Substitutions in a nanobody against a DUF2442 domain-containing protein

The target is a DUF2442 domain-containing protein from Cytophagales: MHAIIDIIHIEPFKLTLKFESGEIRNVDLQKKLIEWGENPKSKFADLKEPKNFLKVKIDPEFQSLVWDNGIDLCPDFLFELGI

Starting nanobody, numbered sequentially along the chain: EVQLLESGGGLVQAGDSLRLSCAASGRTSFIKYMGWFRQAPGKEREFVAAIRWSDGSTYYADSVKGRFTISRDNAKNTVYLQMNSLKPEDTAIYYCAALLGRSRDRIFNEDYYQYWGQGTQVTVSS

Modelled complex:
Amino acid sequence: MHAIIDIIHIEPFKLTLKFESGEIRNVDLQKKLIEWGENPKSKFADLKEPKNFLKVKIDPEFQSLVWDNGIDLCPDFLFELGI
Amino acid sequence: EVQLLESGGGLVQAGDSLRLSCAASGRTSFIKYMGWFRQAPGKEREFVAAIRWSDGSTYYADSVKGRFTISRDNAKNTVYLQMNSLKPEDTAIYYCAALLGRSRDRIFNEDYYQYWGQGTQVTVSS
Repeated sequence: MHAIIDIIHIEPFKLTLKFESGEIRNVDLQKKLIEWGENPKSKFADLKEPKNFLKVKIDPEFQSLVWDNGIDLCPDFLFELGI
Repeated sequence: EVQLLESGGGLVQAGDSLRLSCAASGRTSFIKYMGWFRQAPGKEREFVAAIRWSDGSTYYADSVKGRFTISRDNAKNTVYLQMNSLKPEDTAIYYCAALLGRSRDRIFNEDYYQYWGQGTQVTVSS
């Protein structure tokens, strides 16, 4: 279980995340956004716009990442993707 | 990556039943919802049913409630759609989809699903 407690750094399309364990992981979402956002109607296509990607928050209830357009990504997924 | 493979479609008569299957493979441990959508010729794709993987909660479009049942087999990473009392209006390509996001408010909107199967044709003759 990998709750996110801080977004240390963000740039398109990379995140530096601090987890409850104290671990810090660098997560690159570029390949996933290309894959999931191939259909331009997909809400993931919206996140390929840098200004939309940068508007990310930690959901205080679930300690996951959530974007303004309603996409959320779970901490365990982000932890495994990160290095 | 997640791969989804639908099966079980076919040609049936009105009033018949069919059972669709969707086998998930790859990195399936992060799937939060599995859903079925359908697209009739000349129409937009629409939500049919979804199941939350964690607790098995089920959700249905009004047009199929009482006739269709979504279920799962966790050991096989497979979801099923049992379709009873089929009508010509149920004729469509049926798609399985996987959602890795947690929010249940998004399960009805195809634009939030990350992974899709190729579709299986269901044809119901009158």

All structures and binding outcomes here are model predictions, not measurements.

The first mutant combined K32G, S103M and Y112R. Binder Lys32, in CDR1, had rested on target Cys74. In CDR3, Ser103 had grazed target Asp72, and Tyr112 had packed on target Lys43, Gly70 and Ile71 while hydrogen bonding to the Asn69 backbone. The predicted effect on binding was strongly unfavorable. Met103 gained contacts around target Phe62, but Gly32 touched nothing steadily and Arg112 lost Gly70 and Ile71. Trading a flat ring for a positive charge beside target Lys43 was one plausible cost.

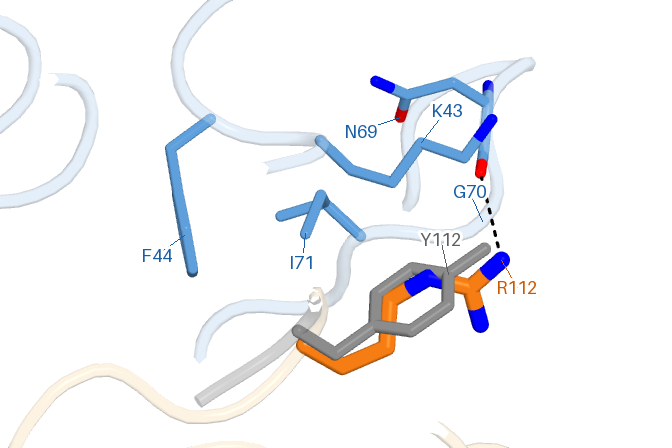
Y112R near target Lys43, Asn69, Gly70 and Ile71, with the old side chain gray, the new one orange and target residues blue. These views use one predicted model apiece and draw its polar contacts as dashes; the text follows the consensus of the predictions, so the two can differ.

S29Q changed a CDR1 serine that had no steady contact with the target. Predicted binding went up, and this mutant became the working design. Gln29 made no steady contact either, so the contacts did not explain the gain.

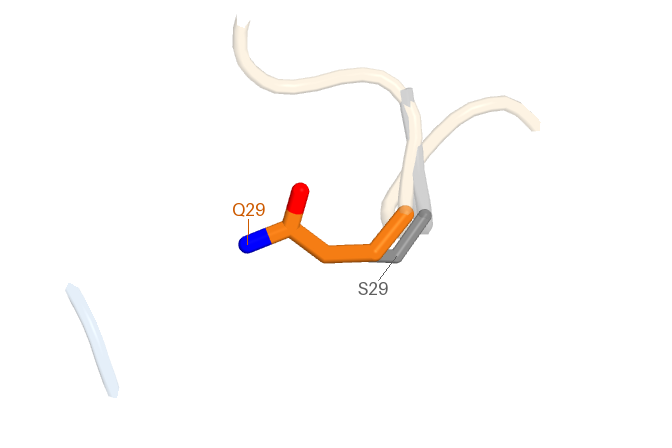
S29Q, with no target residue close enough to be drawn.

Next came Y112R, Q114F and Y115T, all in CDR3. Tyr112 had lain against target Lys43, Gly70 and Ile71, Gln114 had packed on target Trp36 and Phe44, and Tyr115 had both packed on and hydrogen bonded to Trp36. The model expected binding to fall sharply, and it could not place the binder with confidence. Removing two aromatic rings at once may have left this stretch of the loop too little to hold on with.

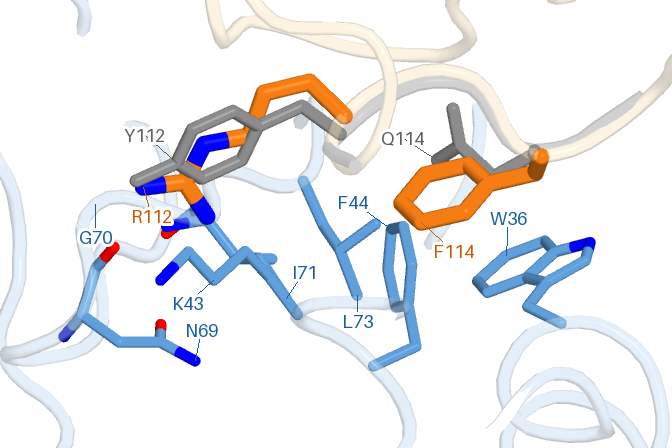
Y112R and Q114F, laid onto the earlier design's pose, near target Trp36, Lys43, Phe44 and Ile71.

G101N, R102N and Q114Y were tried together. In CDR3, Gly101 had brushed target Asp72 and Cys74, Arg102 had packed on target Phe62 and Cys74 and bonded through its backbone to Asp72, and Gln114 had sat on target Trp36 and Phe44. The combination yielded a far looser predicted binder, with no reliable placement. Asparagine lacks arginine's reach, and tyrosine may have been too bulky at 114, but neither idea was tested alone.

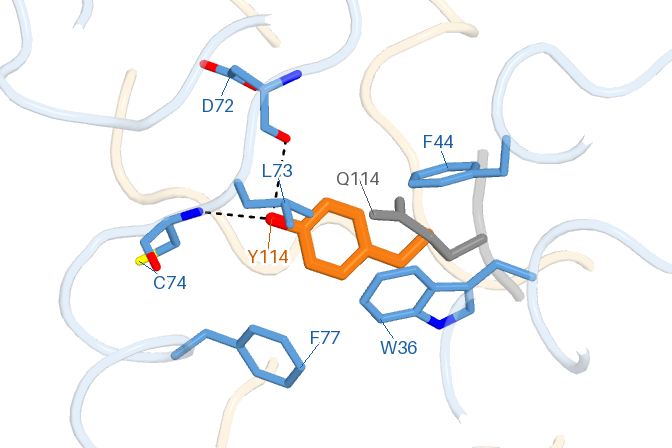
Q114Y near target Trp36, Phe44, Leu73 and Phe77.

Another mutant carried G101K, Q114T and Y115F, replacing the glycine near target Asp72 and the two binder residues on target Trp36. With these in place, the binder was predicted to fall far short of the working design. Its position was too uncertain to read contacts from. Phenylalanine lacks tyrosine's hydrogen-bonding hydroxyl, and lysine needs much more room than glycine, so either could have contributed.

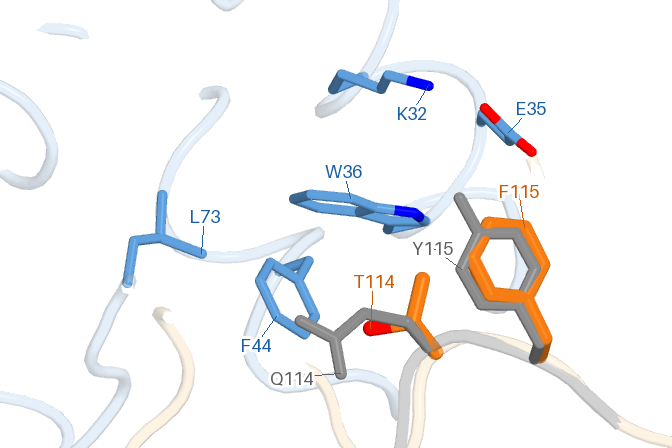
Q114T and Y115F, laid onto the earlier design's pose, near target Glu35, Trp36 and Phe44.

D111E lengthened a CDR3 aspartate that had packed on target Lys41 and shared a backbone-to-backbone hydrogen bond with target Lys43. The predicted call was unfavorable. Glu111 kept the backbone bond, packed on Lys43 and even formed a salt bridge with it, but left Lys41. A salt bridge between flexible, exposed side chains often earns little, and this one apparently did not pay for the change.

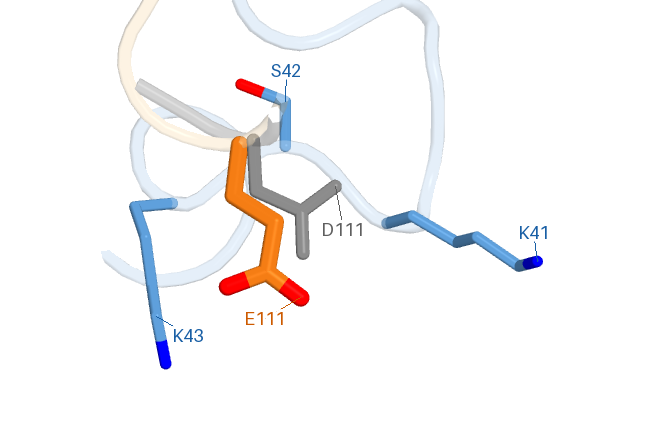
D111E near target Lys41, Ser42 and Lys43.

S103F, Y112H and Q114G followed. Ser103 had bonded through its backbone to target Asp72, Tyr112 had covered target Lys43, Gly70 and Ile71, and Gln114 had touched target Trp36 and Phe44. Predicted binding was far down against the working design, and no dependable complex emerged. A smaller, more polar ring at 112 and no side chain at 114 probably stripped away useful packing.

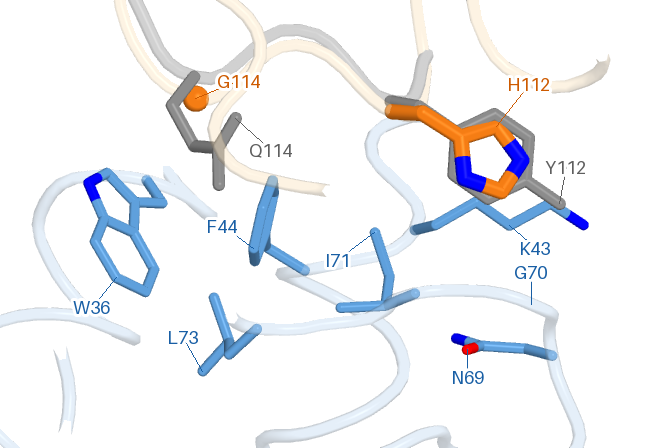
Y112H and Q114G near target Trp36, Lys43, Phe44 and Ile71.

The next set was S103R, D111G and Y112F. Ser103 had its backbone bond to target Asp72, Asp111 had contacted target Lys41 and Lys43, and the packed ring of Tyr112 had held its hydroxyl toward the target's Asn69 backbone. The model expected binding to rise, and all three were carried forward. Arg103 formed salt bridges with target Asp59 and Glu61 and packed on Phe62, a sensible match for an acidic patch beside a ring. Gly111 kept the backbone bond to Lys43, and Phe112 kept the packing without the Asn69 bond. The arginine was a tempting explanation, but the three were not separated.

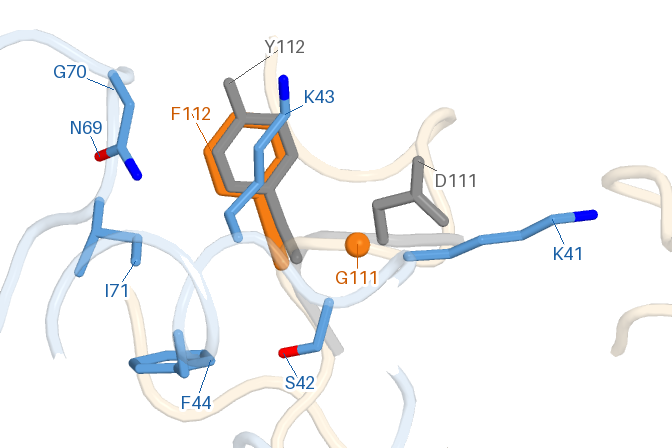
Y112F and D111G near target Lys41, Lys43, Asn69, Gly70 and Ile71.

L100F, G101S and Q114N were then made in CDR3. Leu100 had packed on target Phe77, Gly101 had only skimmed target Asp72 and Cys74, and Gln114 had rested on target Trp36 and Phe44. This yielded a tighter predicted binder, which became the working design. Phe100 reached both Trp36 and Phe77, Ser101 hydrogen bonded to Asp72, and Asn114 kept both aromatic neighbors. Better filling between the target's rings and a small polar partner for Asp72 probably both helped.

The surroundings shifted too. Binder Arg106 gained a salt bridge with target Asp72, Tyr115 a hydrogen bond to target Glu35, and Arg102 one to the target's Phe62 backbone in place of its bond to Asp72. Binder Lys32 eased off target Cys74, and binder Glu1 lost a salt bridge with the target's own Lys32.

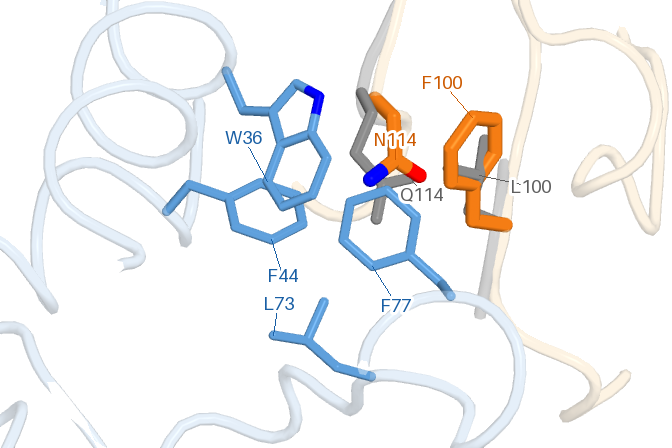
Q114N and L100F near target Trp36, Phe44, Leu73 and Phe77.

K32H replaced the CDR1 lysine, by now in only faint contact with target Cys74. With it in place, the binder roughly matched the working design in predicted binding, and the substitution was not kept. His32 touched Cys74 just as lightly, suggesting that this side chain contributed little to the interface.

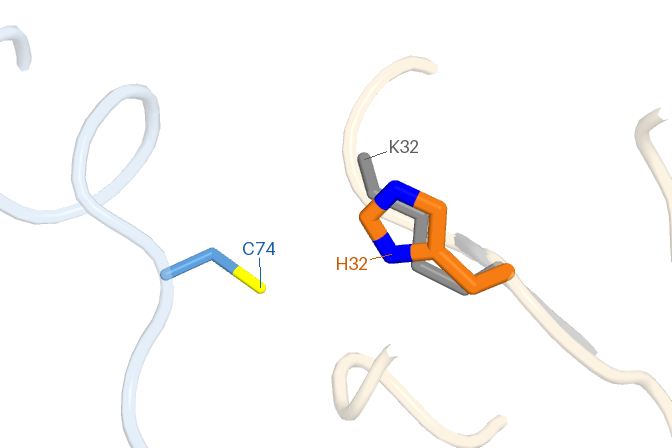
K32H near target Cys74.

F100L, E110L and G111V came as a group. Phe100 had spanned target Trp36 and Phe77, Glu110 in CDR3 had packed on target Lys41, and Gly111 had supplied the backbone bond to target Lys43. The predicted verdict was unfavorable. Leu100 reached only Phe77, Leu110 made no steady contact, and binder Tyr115 lost its bond to target Glu35. Val111 added packing on target Ser42 and Lys43, which apparently could not offset those losses.

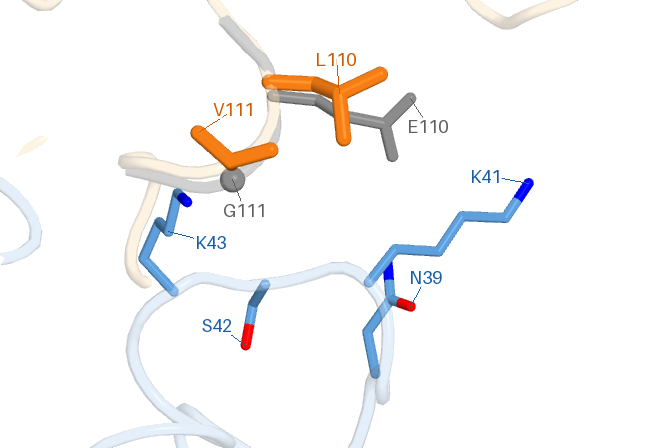
G111V and E110L near target Asn39, Lys41, Ser42 and Lys43.

F100I, G111R and Y115R altered the binder's ring on target Trp36 and Phe77, its glycine against target Lys43, and its tyrosine bonded to target Glu35 and Trp36. Predicted binding dropped steeply, and the model found no convincing way to dock the mutant. Two aromatic partners of Trp36 had gone, and a positive charge had been added near target Lys41 and Lys43, any of which might have mattered.

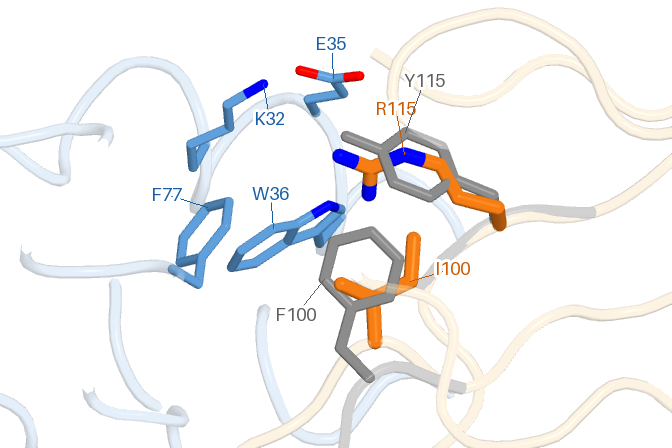
Y115R and F100I, laid onto the earlier design's pose, near target Glu35, Trp36 and Phe77.

F30Y, F100Y and G111K were combined next. Phe30, in CDR1, had packed on target Asp76, Phe77 and Glu80, Phe100 on target Trp36 and Phe77, and Gly111 had paired with the target's Lys43 backbone. The model expected binding to fall. Both tyrosines kept their predecessors' contacts, and Lys111 packed on target Ser42 and Lys43. However, target Lys41 lost both its contact with binder Glu110 and its salt bridge with Glu44 of the binder framework. An extra lysine may have unsettled this already positive loop.

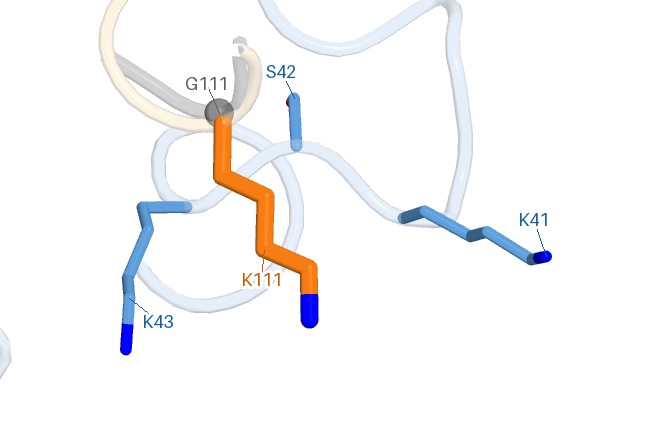
G111K near target Lys41, Ser42 and Lys43.

F112L, Y113R and N114D changed three consecutive CDR3 residues. Phe112 had packed on target Lys43, Gly70 and Ile71, Tyr113 had grazed target Phe44, and Asn114 had packed on target Trp36 and Phe44. They yielded a much looser predicted binder. Leu112 and Arg113 kept the same partners, while Asp114 traded packing on Trp36 for a bond from its backbone. Binder Phe100 also lost Trp36, Glu110 lost target Lys41, and Arg102 left target Cys74 and paired with Asp76. A charge against the target's aromatic patch may have been costly.

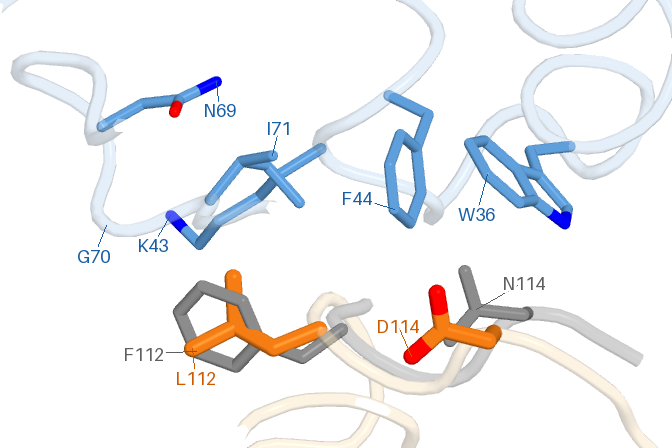
F112L and N114D near target Trp36, Lys43, Phe44 and Ile71.

S101H, N114V and Y115W replaced the binder's serine bonded to target Asp72, its asparagine on target Trp36 and Phe44, and its tyrosine on target Glu35 and Trp36. So modified, the binder was predicted to underperform badly. His101 packed on target Ile71 and Asp72 and bonded to the Asp72 backbone, and Val114 kept its neighbors, but Trp115 hardly reached Trp36. Binder Phe100 moved from target Phe77 to Leu73, and Arg106 lost its salt bridge with Asp72. The larger rings seemed to have pushed the loop out of place.

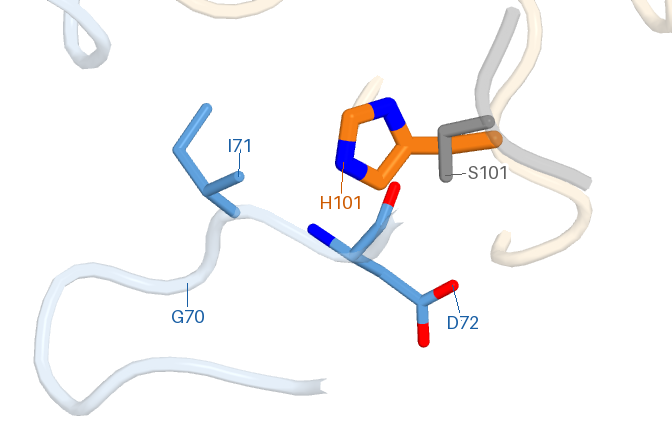
S101H near target Gly70, Ile71 and Asp72.

R103Y, N109I and F112Y made up another CDR3 mutant. Arg103 had paired with target Asp59 and packed on Phe62 and Asp72, Asn109 had brushed target Lys43, and Phe112 had covered target Lys43, Gly70 and Ile71. The predicted call was neutral, so the working design stayed. Tyr103 hydrogen bonded to Asp59 and packed broadly, including on target Glu61, Phe62 and Val66. Ile109 made no steady contact, and Tyr112 restored the bond to target Asn69. Position 103 apparently did not require a charge when another large side chain could bond to Asp59.

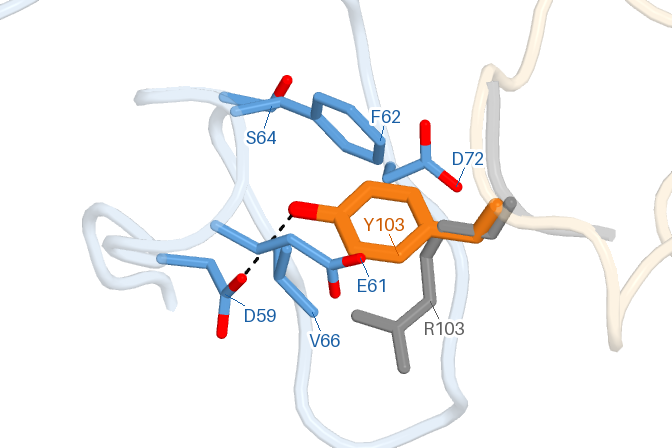
R103Y near target Asp59, Glu61, Phe62, Val66 and Asp72.

Q29K, K32H and I107T were also tried. Binder Gln29 had by now acquired a hydrogen bond to target Glu80, binder Lys32 had skimmed target Cys74, and Ile107 in CDR3 had no steady contact. Predicted binding was about flat, and none was kept. Lys29 formed a salt bridge with Glu80, while His32 and Thr107 remained peripheral. Swapping one polar contact for another at the edge of the interface seemed to make little difference.

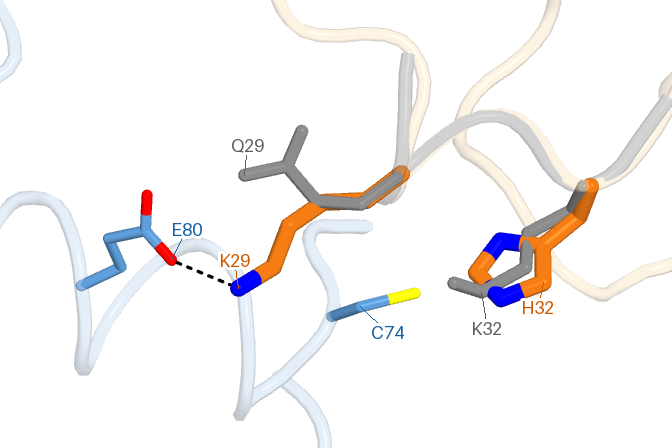
Q29K and K32H near target Cys74 and Glu80.

F30G, F112R and Y113R removed three binder rings, which had sat on target Asp76, Phe77 and Glu80, on target Lys43, Gly70 and Ile71, and lightly on target Phe44, respectively. The model expected binding to fall a long way and gave no trustworthy arrangement of the complex. Losing packing in both CDR1 and CDR3 was the likely reason.

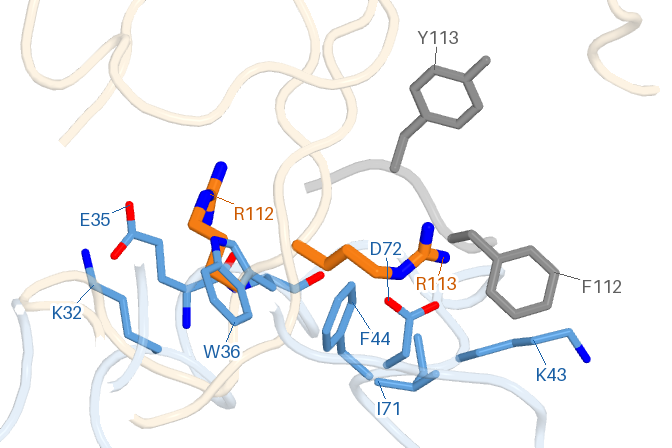
F112R and Y113R, laid onto the earlier design's pose, near target Trp36, Lys43, Phe44 and Ile71.

The best design overall carried S29Q, L100F, G101S, S103R, D111G, Y112F and Q114N. It was predicted to bind far better than the start, with a confidently modelled interface.

Final sequence: EVQLLESGGGLVQAGDSLRLSCAASGRTQFIKYMGWFRQAPGKEREFVAAIRWSDGSTYYADSVKGRFTISRDNAKNTVYLQMNSLKPEDTAIYYCAALFSRRRDRIFNEGFYNYWGQGTQVTVSS

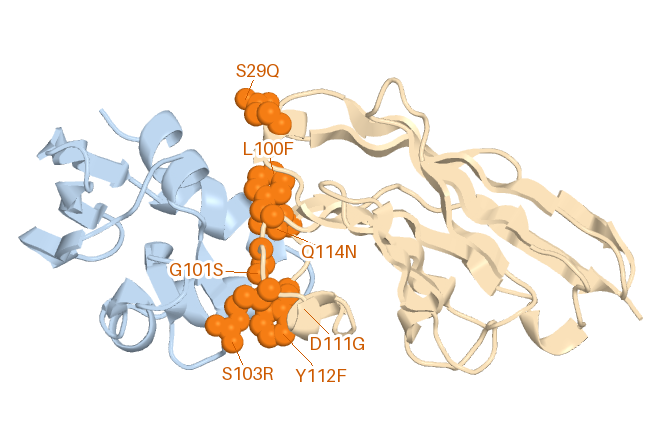
The whole final complex, with the target pale blue, the binder pale orange and side chains that differ from the start as orange spheres.

The predictions favor aromatic packing on this target: Phe30 and Phe100 on target Phe77, Phe100 and Tyr115 on target Trp36, and phenylalanine or tyrosine at 112 over target Lys43, Gly70 and Ile71. At 114, against target Trp36 and Phe44, they favor a neutral amide. The target's acidic side is best met by a small Ser101 and by Arg106 at Asp72, and by arginine or tyrosine at 103 for Asp59, with Arg102 lying on target Phe62 and Cys74. Along the target's Lys41 to Lys43 stretch, they favor glycine at 111 for the backbone bond, with binder Glu44 and Glu110 facing Lys41. Glutamine or lysine at 29 can serve target Glu80.

The predictions argue against bulk at 101, long or positive side chains at 111, non-aromatic or charged residues at 112, and replacing Tyr115. Most of these substitutions came in groups, so those warnings are inferences from recurring patterns. An added salt bridge alone was no guarantee of better predicted binding.